# A minibinder on the helical face of holo-[acyl-carrier-protein] synthase

The starting design is a 68-residue minibinder against holo-[acyl-carrier-protein] synthase from Bacillales. All structures are computed, and each change in binding reflects a prediction for that variant rather than a measurement.

Target sequence: MIYGIGIDIQEITQFEEILHRQQDRFLRRIFTDQELSYCSRYNSPAQHLAARWAVKEAFLKAAGTGLRGGYRLADLEVSNLPSGKPELILHGQVREDMERAGVNVYISLSHSGDYAAGQVVLWTTVSVSCPCTG

Starting binder: RLAYLRRIFAEGYLPGQQLLDAIADDDGDYEPVIVLIARNLAKDYDLDPDDLLAEAREYVRERRRARR

Folding the sequences together gives this model.
């Protein structure tokens, strides 16, 4: 059953400015080295970073913490399967919490024009009362 | 004035606070990250983005002064 749902929309130009101003210290607080390496392979990395930011924000909304919580953004890692399909890999405390709750994570992301979007669905096989609230 | 940020952070929004605190621990210019945080908070709380940006800038400035 659905444990939570989240969506976020992010302007790509905000990440163009972060990259232009060389804010690397804060990119590493938001993204893993693997995420940064993957996105840097593109001619326009900003849209790919914005989409990953949107996925991380969507996860926080879906988990019921909303904009509240102690989870680290770099513990929410977007990785691509060999097929190109994105998935979310959890690390640290957020991984332990989701495993304890029996929650599986499904994501989608896209970018078009000036915007990137991320969507997260949290699913549990445990019979619990729903819906989740933020 | 920090009315919106104080309320938001008291409700436990830690990722944005963690980023602003990290900026305040350094004397560098991180304006694009401050803008990112402020615009996301304004969007999520349905608040004026210019007000949130002004508060986020002041939040960093106050914390930098407090550390001296």
């Amino acid at each position: 059953m659905i444990y939570g749902i989240g969506i976020d929309i992010q302007e790509i130009t905000q990440f163009e400015e972060i990259l232009h101003r060389q804010q690397d210290r804060f990119l590493r607080r938001i993204f893993t080295d693997q995420e940064l390496s993957y996105c840097s392979r593109y001619n326009s990395p900003a849209q790919h970073l914005a989409a990953r930011w949107a996925v991380k924000e969507a996860f926080l909304k879906a988990a019921g913490t909303g904009l509240r919580g102690g989870y680290r953004l770099a513990d929410l890692e977007v990785s691509n399967l060999p097929s190109g399909k994105p998935e979310l890999i959890l690390h640290g405390q957020v991984r332990e919490d989701m495993e304890r709750a029996g929650v599986n994570v499904y994501i989608s992301l896209s970018h078009s024009g000036d915007y990137a979007a991320g969507q997260v669905v949290l699913w549990t096989t445990v019979s619990v009362s729903c819906p989740c609230t933020g | 004035r920090l009315a919106y940020l104080r309320r938001i952070f008291a409700e436990g929004y830690l990722p944005g606070q963690q980023l602003l605190d990290a900026i305040a621990d350094d004397d560098g210019d991180y304006e694009p990250v401050i803008v990112l945080i402020a615009r996301n908070l304004a969007k999520d709380y349905d608040l004026d983005p210019d007000d949130l940006l002004a508060e986020a800038r002041e939040y960093v400035r106050e914390r930098r002064r407090a550390r001296r």

Binder helix 2 lays P15 against target L60 and L73, and L19 against target R29, I30 and W53. Binder helix 3 sets L36 among target Q14, F15, I18 and W53. Around these contacts, binder D26, D29, R39, K43 and D44 form salt bridges with target R25, R21, E11, D8 and K61, respectively.

Mutations always refer to the binder. Each candidate is made from, and compared with, the best design so far, called the parent.

## The ends of the helices and their loops

The first candidate carries E11D and V33R. Binder E11 is a loop residue without a steady contact, while V33, in helix 3, rests on target Q23 and F26. Predicted affinity after these mutations is reduced, and the parent stays. D11 grazes target R68, and R33 lies against target I18 and F26, while binder A22 and Y30 lose F26. A long, charged side chain may disturb the packing around this ring, though E11D could contribute.

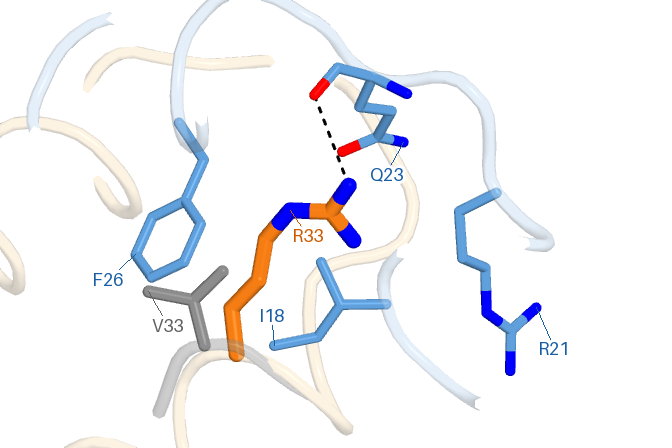
V33R beside target I18, R21, Q23 and F26, with the old side chain gray, the new one orange and target residues blue. Throughout, dashed lines are the polar contacts of just the one model drawn; some don't hold up in repeat predictions, and the text doesn't count them.

Next come Q18N, D26E, P32Y and K43L. In helix 2, binder Q18 brushes target G70 and Y71, and D26 pairs with target R25. In helix 3, P32 sits against target E17, I18, R21 and Q23, and K43 bridges to target D8 and hydrogen-bonds to the target's I9 backbone. This variant is predicted to bind far less strongly than the parent and is dropped. It has no reliable pose. Leucine cannot make lysine's polar contacts, which is one possible cause among several.

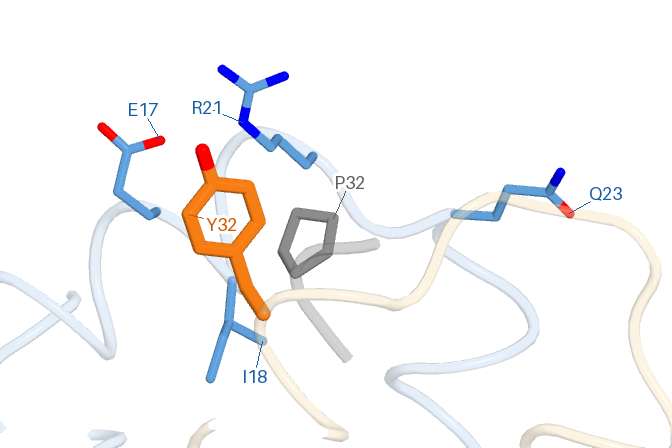
P32Y with target E17, I18, R21 and Q23.

Y13S, I23Y, D26S and D44W follow. Binder Y13 skims target E57 and L67, I23 leans on target F26, and D26 pairs with target R25. Binder D44 bridges to target K61 but also lies near the like charges of target D8 and E57. When these mutations enter the parent, modelled binding is greatly weakened, so none is kept. The binder's placement becomes uncertain. Removing salt-bridging acids while adding bulky rings may outweigh any relief from repulsion.

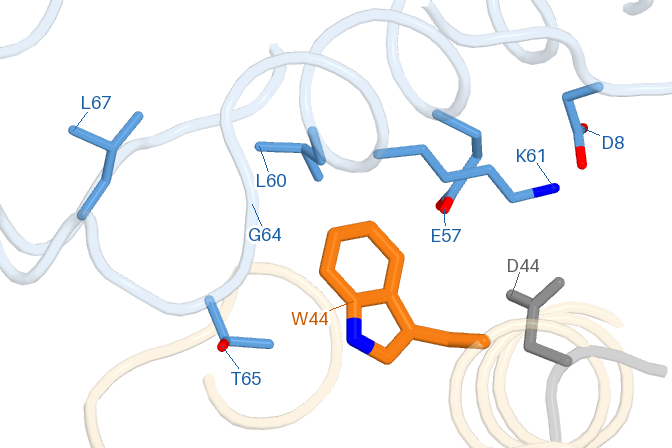
D44W among target D8, E57, L60, K61 and L67.

L14P changes the loop residue lying on target G69 and G70, and P32G removes the ring set against target E17, I18, R21 and Q23. Swapped into the parent, the pair severely impairs predicted binding and is discarded. The pose shifts: P14 meets target L60 and G64, G32 only grazes target Q22 and F26, and binder L19 loses target R29 and I30. Glycine offers little packing and may loosen helix 3, although neither mutation is tested alone.

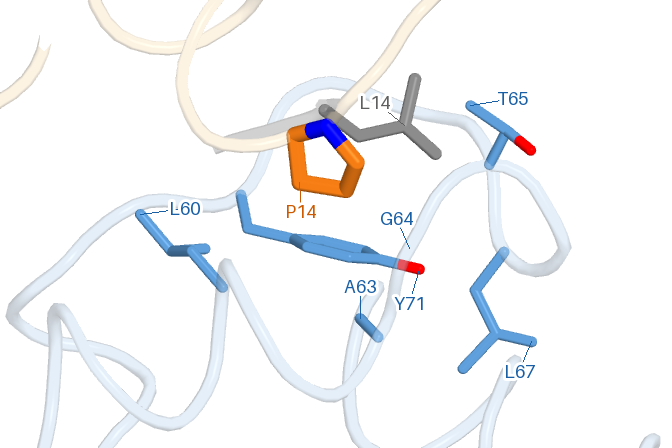
L14P near target L60, G64, L67 and Y71, with the old binder overlaid on the new pose.

Another candidate combines G12E, Y30L, P32N and D44H. Binder G12 lightly touches target L67 and R68, and Y30 rests on target F26. P32 covers the patch around target I18, and D44 pairs with target K61. The prediction is a much poorer binder than the parent, which stays. No dependable pose emerges. Losing the acid opposite K61 may matter again, but the other mutations cloud the reading.

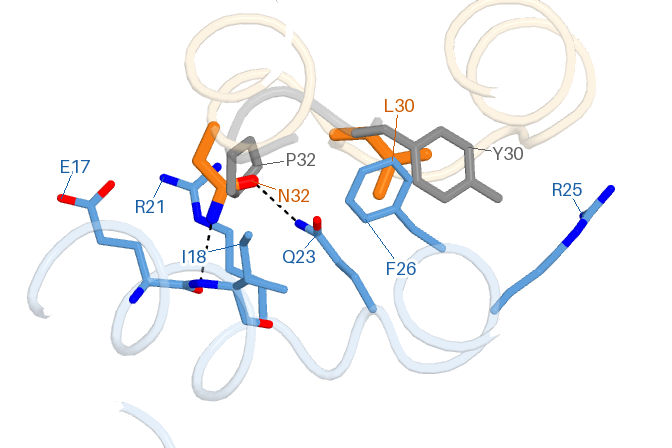
P32N and Y30L with target E17, I18, R21, Q23, R25 and F26.

## Around target I18, F26 and W53

A22G trims a helix 2 residue touching target F26 and R29, while P32Y enlarges the one facing target E17, I18, R21 and Q23. Computed affinity after the pair is lower, and the candidate is set aside. G22 barely reaches target R29. Y32 contacts target E17 and hydrogen-bonds to R21, but leaves I18, and binder D29 loses its salt bridge to R21. Tyrosine may be too large to settle against I18.

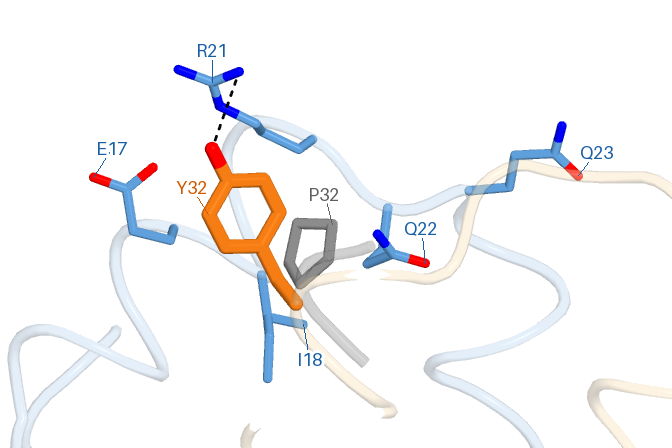
P32Y beside target E17, I18, R21, Q22 and Q23.

E11D returns with L14F. Both are loop positions, with binder E11 making no lasting contact and L14 lying on target G69 and G70. The variant is expected to bind far more weakly than the parent and goes no further. Its pose is unresolved. E11D still allows a pose in the first candidate, so a rigid ring crowding the target's glycine loop is a plausible explanation.

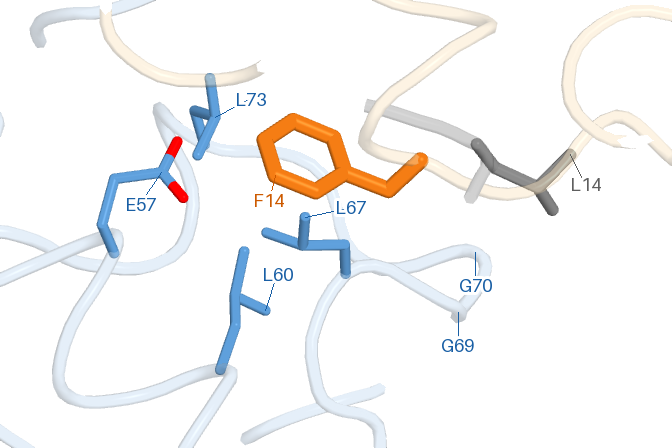
L14F, overlaid on the parent's pose, near target L60, L67, G69, G70 and L73.

Y13L alters a light contact with target E57 and L67, and L19A shortens the leucine nestled against target R29, I30 and W53. With both introduced, predicted binding is weakened, and the parent stands. Neither new residue keeps a steady contact, and binder A22, I23 and Y30 all lose target F26. Alanine probably leaves a hydrophobic space unfilled, making L19A the likelier cause.

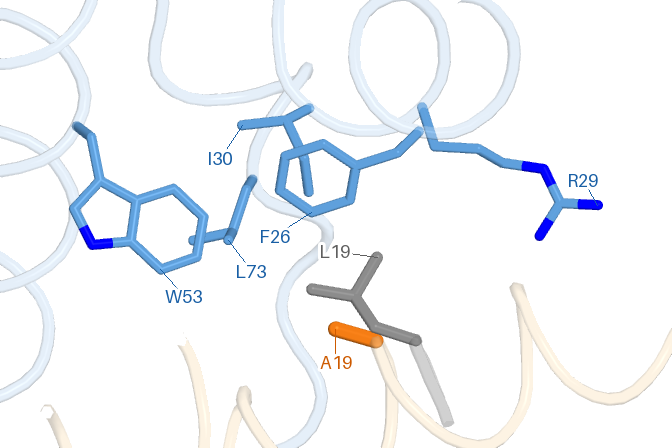
L19A facing target F26, R29, I30, W53 and L73.

Y30M replaces the loop tyrosine on target F26, and K43Y replaces the lysine that engages target D8 and the I9 backbone. Together they sharply impair modelled binding, and the candidate is dropped. It cannot be placed with confidence. Both candidates that remove K43 fare this way, suggesting that target D8 needs a positive partner, though each carries other mutations.

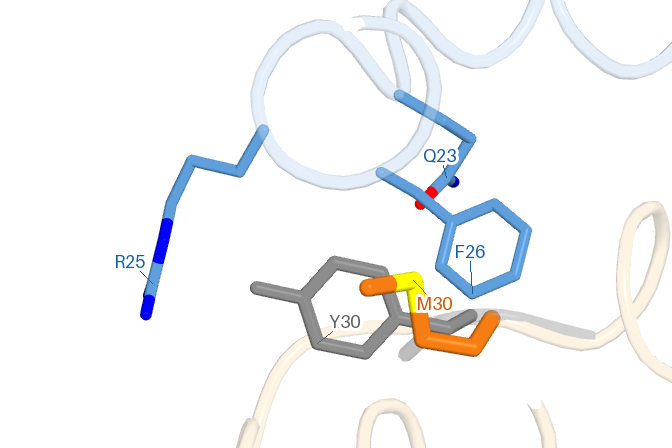
Y30M near target Q23, R25 and F26.

A22I, P32K, V35R and L36Y arrive together. Binder A22 touches target F26 and R29, P32 sits by target E17, I18, R21 and Q23, and V35 skims target Q14. Binder L36 fills the space among target Q14, F15, I18 and W53. The result is a far poorer predicted binder, and the parent remains. No trustworthy pose is found. Every replacement is larger than the original, so crowding is a reasonable guess.

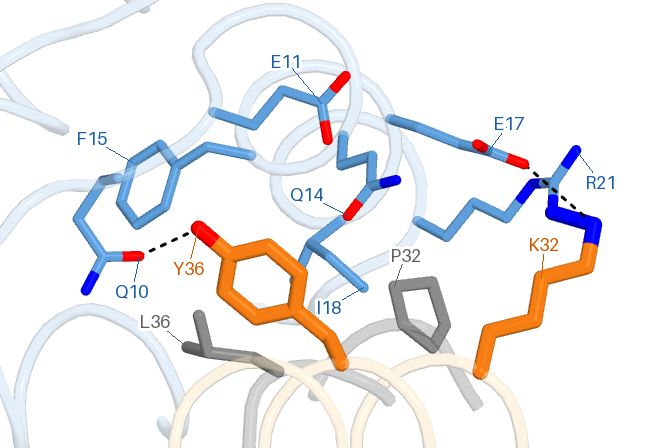
L36Y and P32K with target Q10, E11, Q14, F15, E17, I18 and R21.

## The edges of the interface

Y30E puts an acid where tyrosine meets target F26. R39A removes the helix 3 arginine that pairs with target E11 and lies along target Q14. Predicted affinity falls, and neither mutation is kept. E30 still rests on target F26, whereas A39 only brushes Q14. The missing salt bridge is the most apparent explanation, although the new charge at binder position 30 may also count.

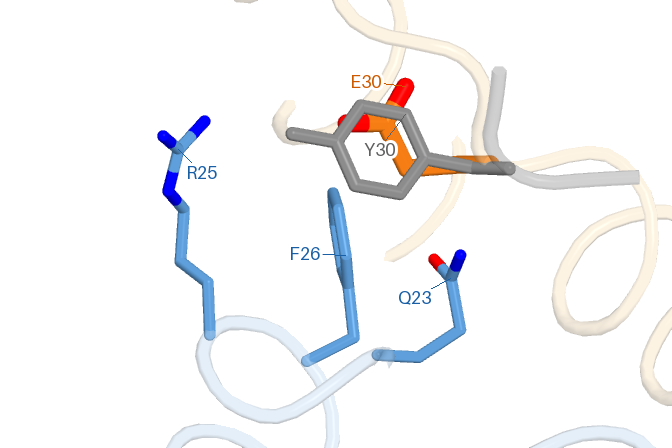
Y30E beside target Q23, R25 and F26.

L14I and Y30I place isoleucine in two loops, where the old residues touch target G69 and G70, and target F26, respectively. This variant is computed to bind less strongly than the parent and is discarded. I14 moves to target R68, I30 of the binder just grazes target Q23, and binder P32 loses Q23. Branching close to the backbone may suit these loops poorly, but the contacts do not settle the cause.

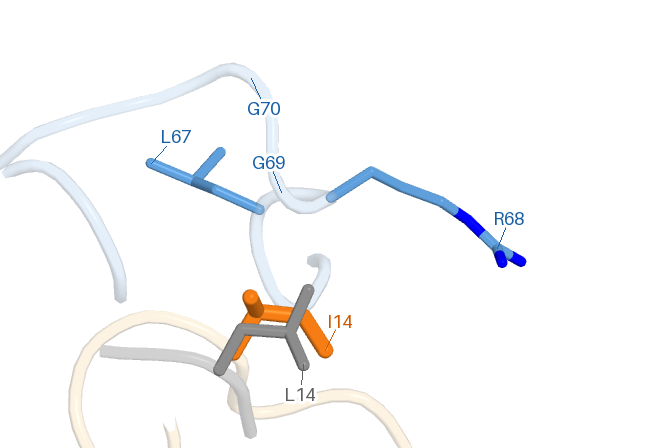
L14I along target L67, R68, G69 and G70.

P32A and V33S shrink neighboring residues early in helix 3. The proline contacts target E17, I18, R21 and Q23, and the valine contacts target Q23 and F26. With these in the parent, predicted binding improves, and the candidate becomes the new parent. A32 keeps target E17 and I18. S33 hydrogen-bonds to target Q23, including through backbone, and still touches F26, which binder L19 and L36 now reach too. Small side chains may let the helix settle closer, and serine supplies a polar partner for the glutamine, but the credit belongs to the pair.

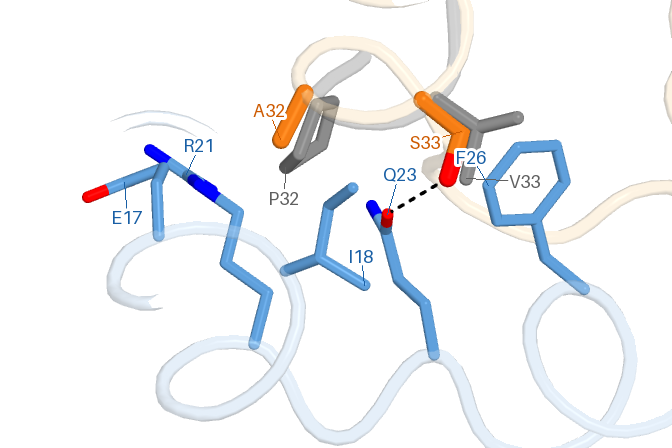
P32A and V33S with target E17, I18, R21, Q23 and F26.

D26P and R39Y each replace a charged residue: binder D26 pairs with target R25, and binder R39 with target E11. Swapped into the new parent, they strongly impair predicted binding and are not retained. The pose is no longer reliable. Neither replacement can form a salt bridge, and proline may also distort helix 2.

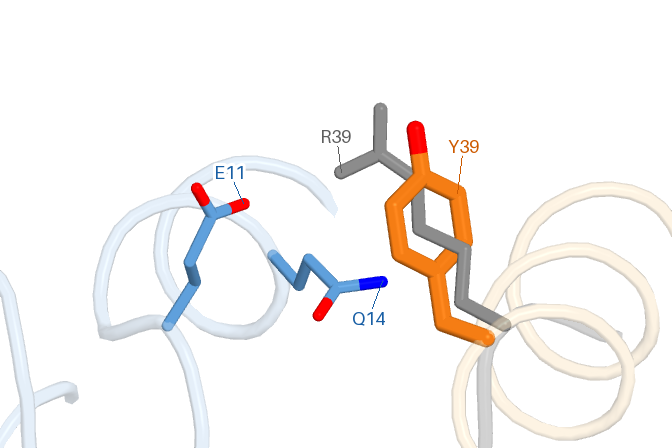
R39Y, overlaid on the parent's pose, near target E11 and Q14.

## Target E57, R29 and the binder's loops

G16H and A22G both lie in helix 2, where G16 has no steady contact and A22 touches target R29. The prediction is a better binder than the parent, and both mutations are carried forward. H16 hydrogen-bonds to target E57, G22 forms a backbone hydrogen bond with target R29, and binder L19 regains R29. Histidine plausibly gives the acid a donor, while glycine may make room for the arginine. A22G also appears in an earlier, weaker candidate, so its value may depend on its neighbors.

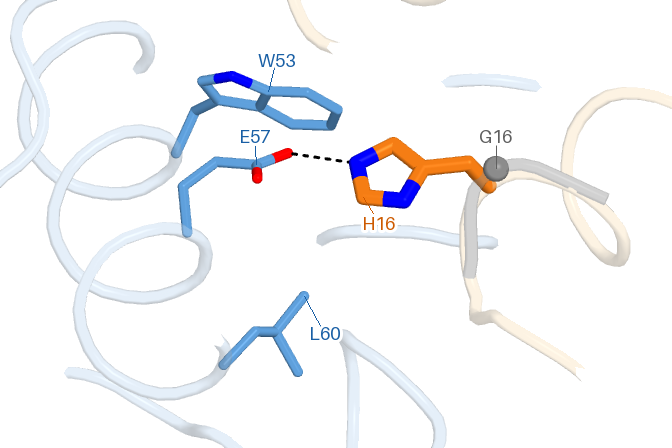
G16H beside target W53, E57 and L60.

The next candidate carries L14P, D27G, Y30M and N40T. In this parent, loop residues L14 and D27 make no steady contact, and Y30 rests on target Q23 and F26. Binder N40 hydrogen-bonds to target Q10 and W53 and lies against W53. Modelled affinity rises, and this candidate takes over as parent. P14 and G27 stay off the target, M30 keeps only Q23, and T40 trades the hydrogen bonds for packing on target W53 and E57. Binder D26 adds a salt bridge to target R29, which may contribute, as may a change in loop shape. The earlier losses involving L14P and Y30M probably reflect their companions or a different parent.

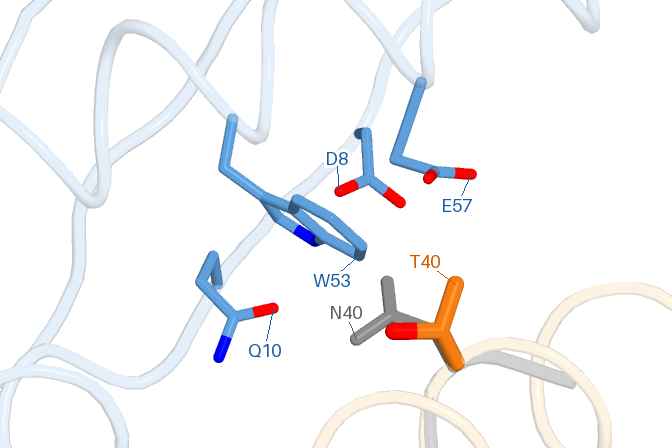
N40T with target D8, Q10, W53 and E57.

L2R and L47V change loop residues with no steady target contact. The variant is predicted to bind much less strongly than the parent, which is kept. Neither new residue engages the target. Binder R39 loses its bridge to target E11, while P15 gains target Y71 and T40 a hydrogen bond to W53. These shifts hardly explain so large a drop, and the leucines may instead support the binder's own fold.

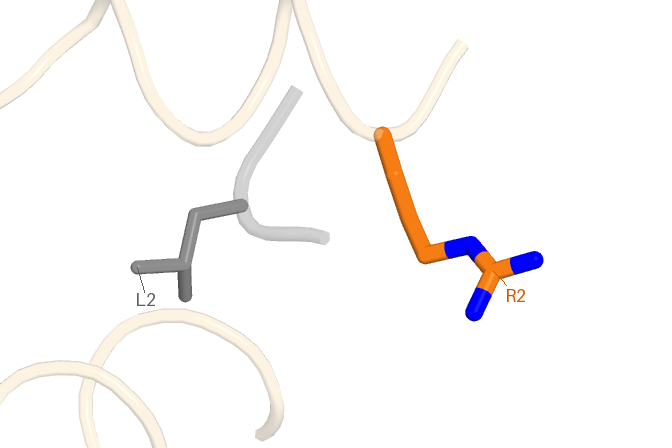
L2R, with the old binder overlaid on the new pose and no target residue near enough to draw.

P14V, P15V, I23V and D29N are tried together. Binder P14 has no steady contact, P15 sits on target L60 and L73, I23 touches target F26, and D29 makes a backbone hydrogen bond with target Q23. Once they are introduced, predicted binding is greatly weakened, and the parent stays. No convincing pose remains. Losing both prolines may loosen the entry to helix 2, and valine at binder position 23 may fall short of F26.

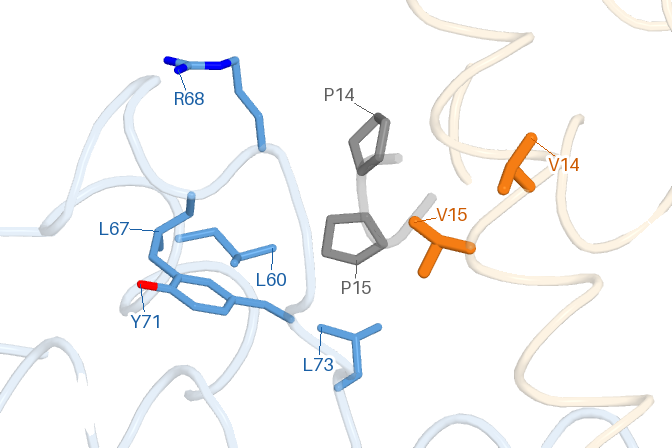
P15V and P14V, overlaid on the parent's pose, near target L60, L67, R68, Y71 and L73.

## What the target wants

The best design overall carries L14P, G16H, A22G, D27G, Y30M, P32A, V33S and N40T. It is predicted to bind far better than the start, with a confidently modelled interface.

Final binder: RLAYLRRIFAEGYPPHQQLLDGIADDGGDMEASIVLIARTLAKDYDLDPDDLLAEAREYVRERRRARR

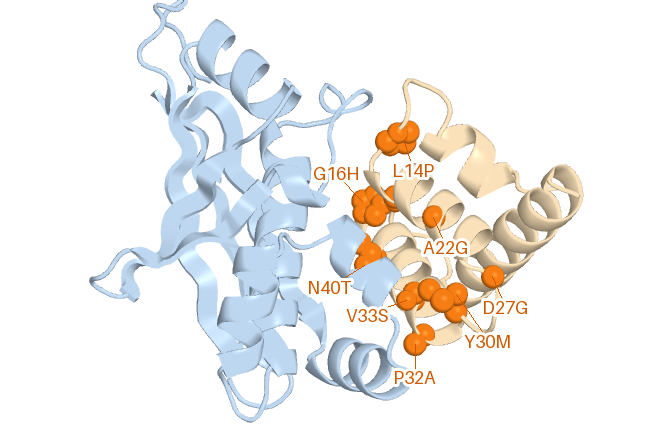
The whole final complex, with the target pale blue, the binder pale orange and side chains that differ from the start as orange spheres.

The predictions favor an aliphatic center built around target F26 and W53. Binder L19 and L36 reach both rings, I23 and I37 add to the cover on F26, and T40 rests on W53. Binder P15 covers target L60 and L73.

Close approaches appear to need small residues: binder G22 by target R29, A32 on target E17 and I18, and S33 hydrogen-bonding to target Q23. Around them, the predictions favor complementary polar groups, with binder H16 facing target E57, D26 facing target R25 and R29, R39 facing target E11, K43 facing target D8, and D44 facing target K61.

Because mutations always come in groups, these preferences are inferences. The predictions argue against shortening binder L19, adding bulk at binder positions 32, 33 or 36, removing the salt-bridging charges, and assuming that residues away from the target, such as binder L2 and L47, are free to change.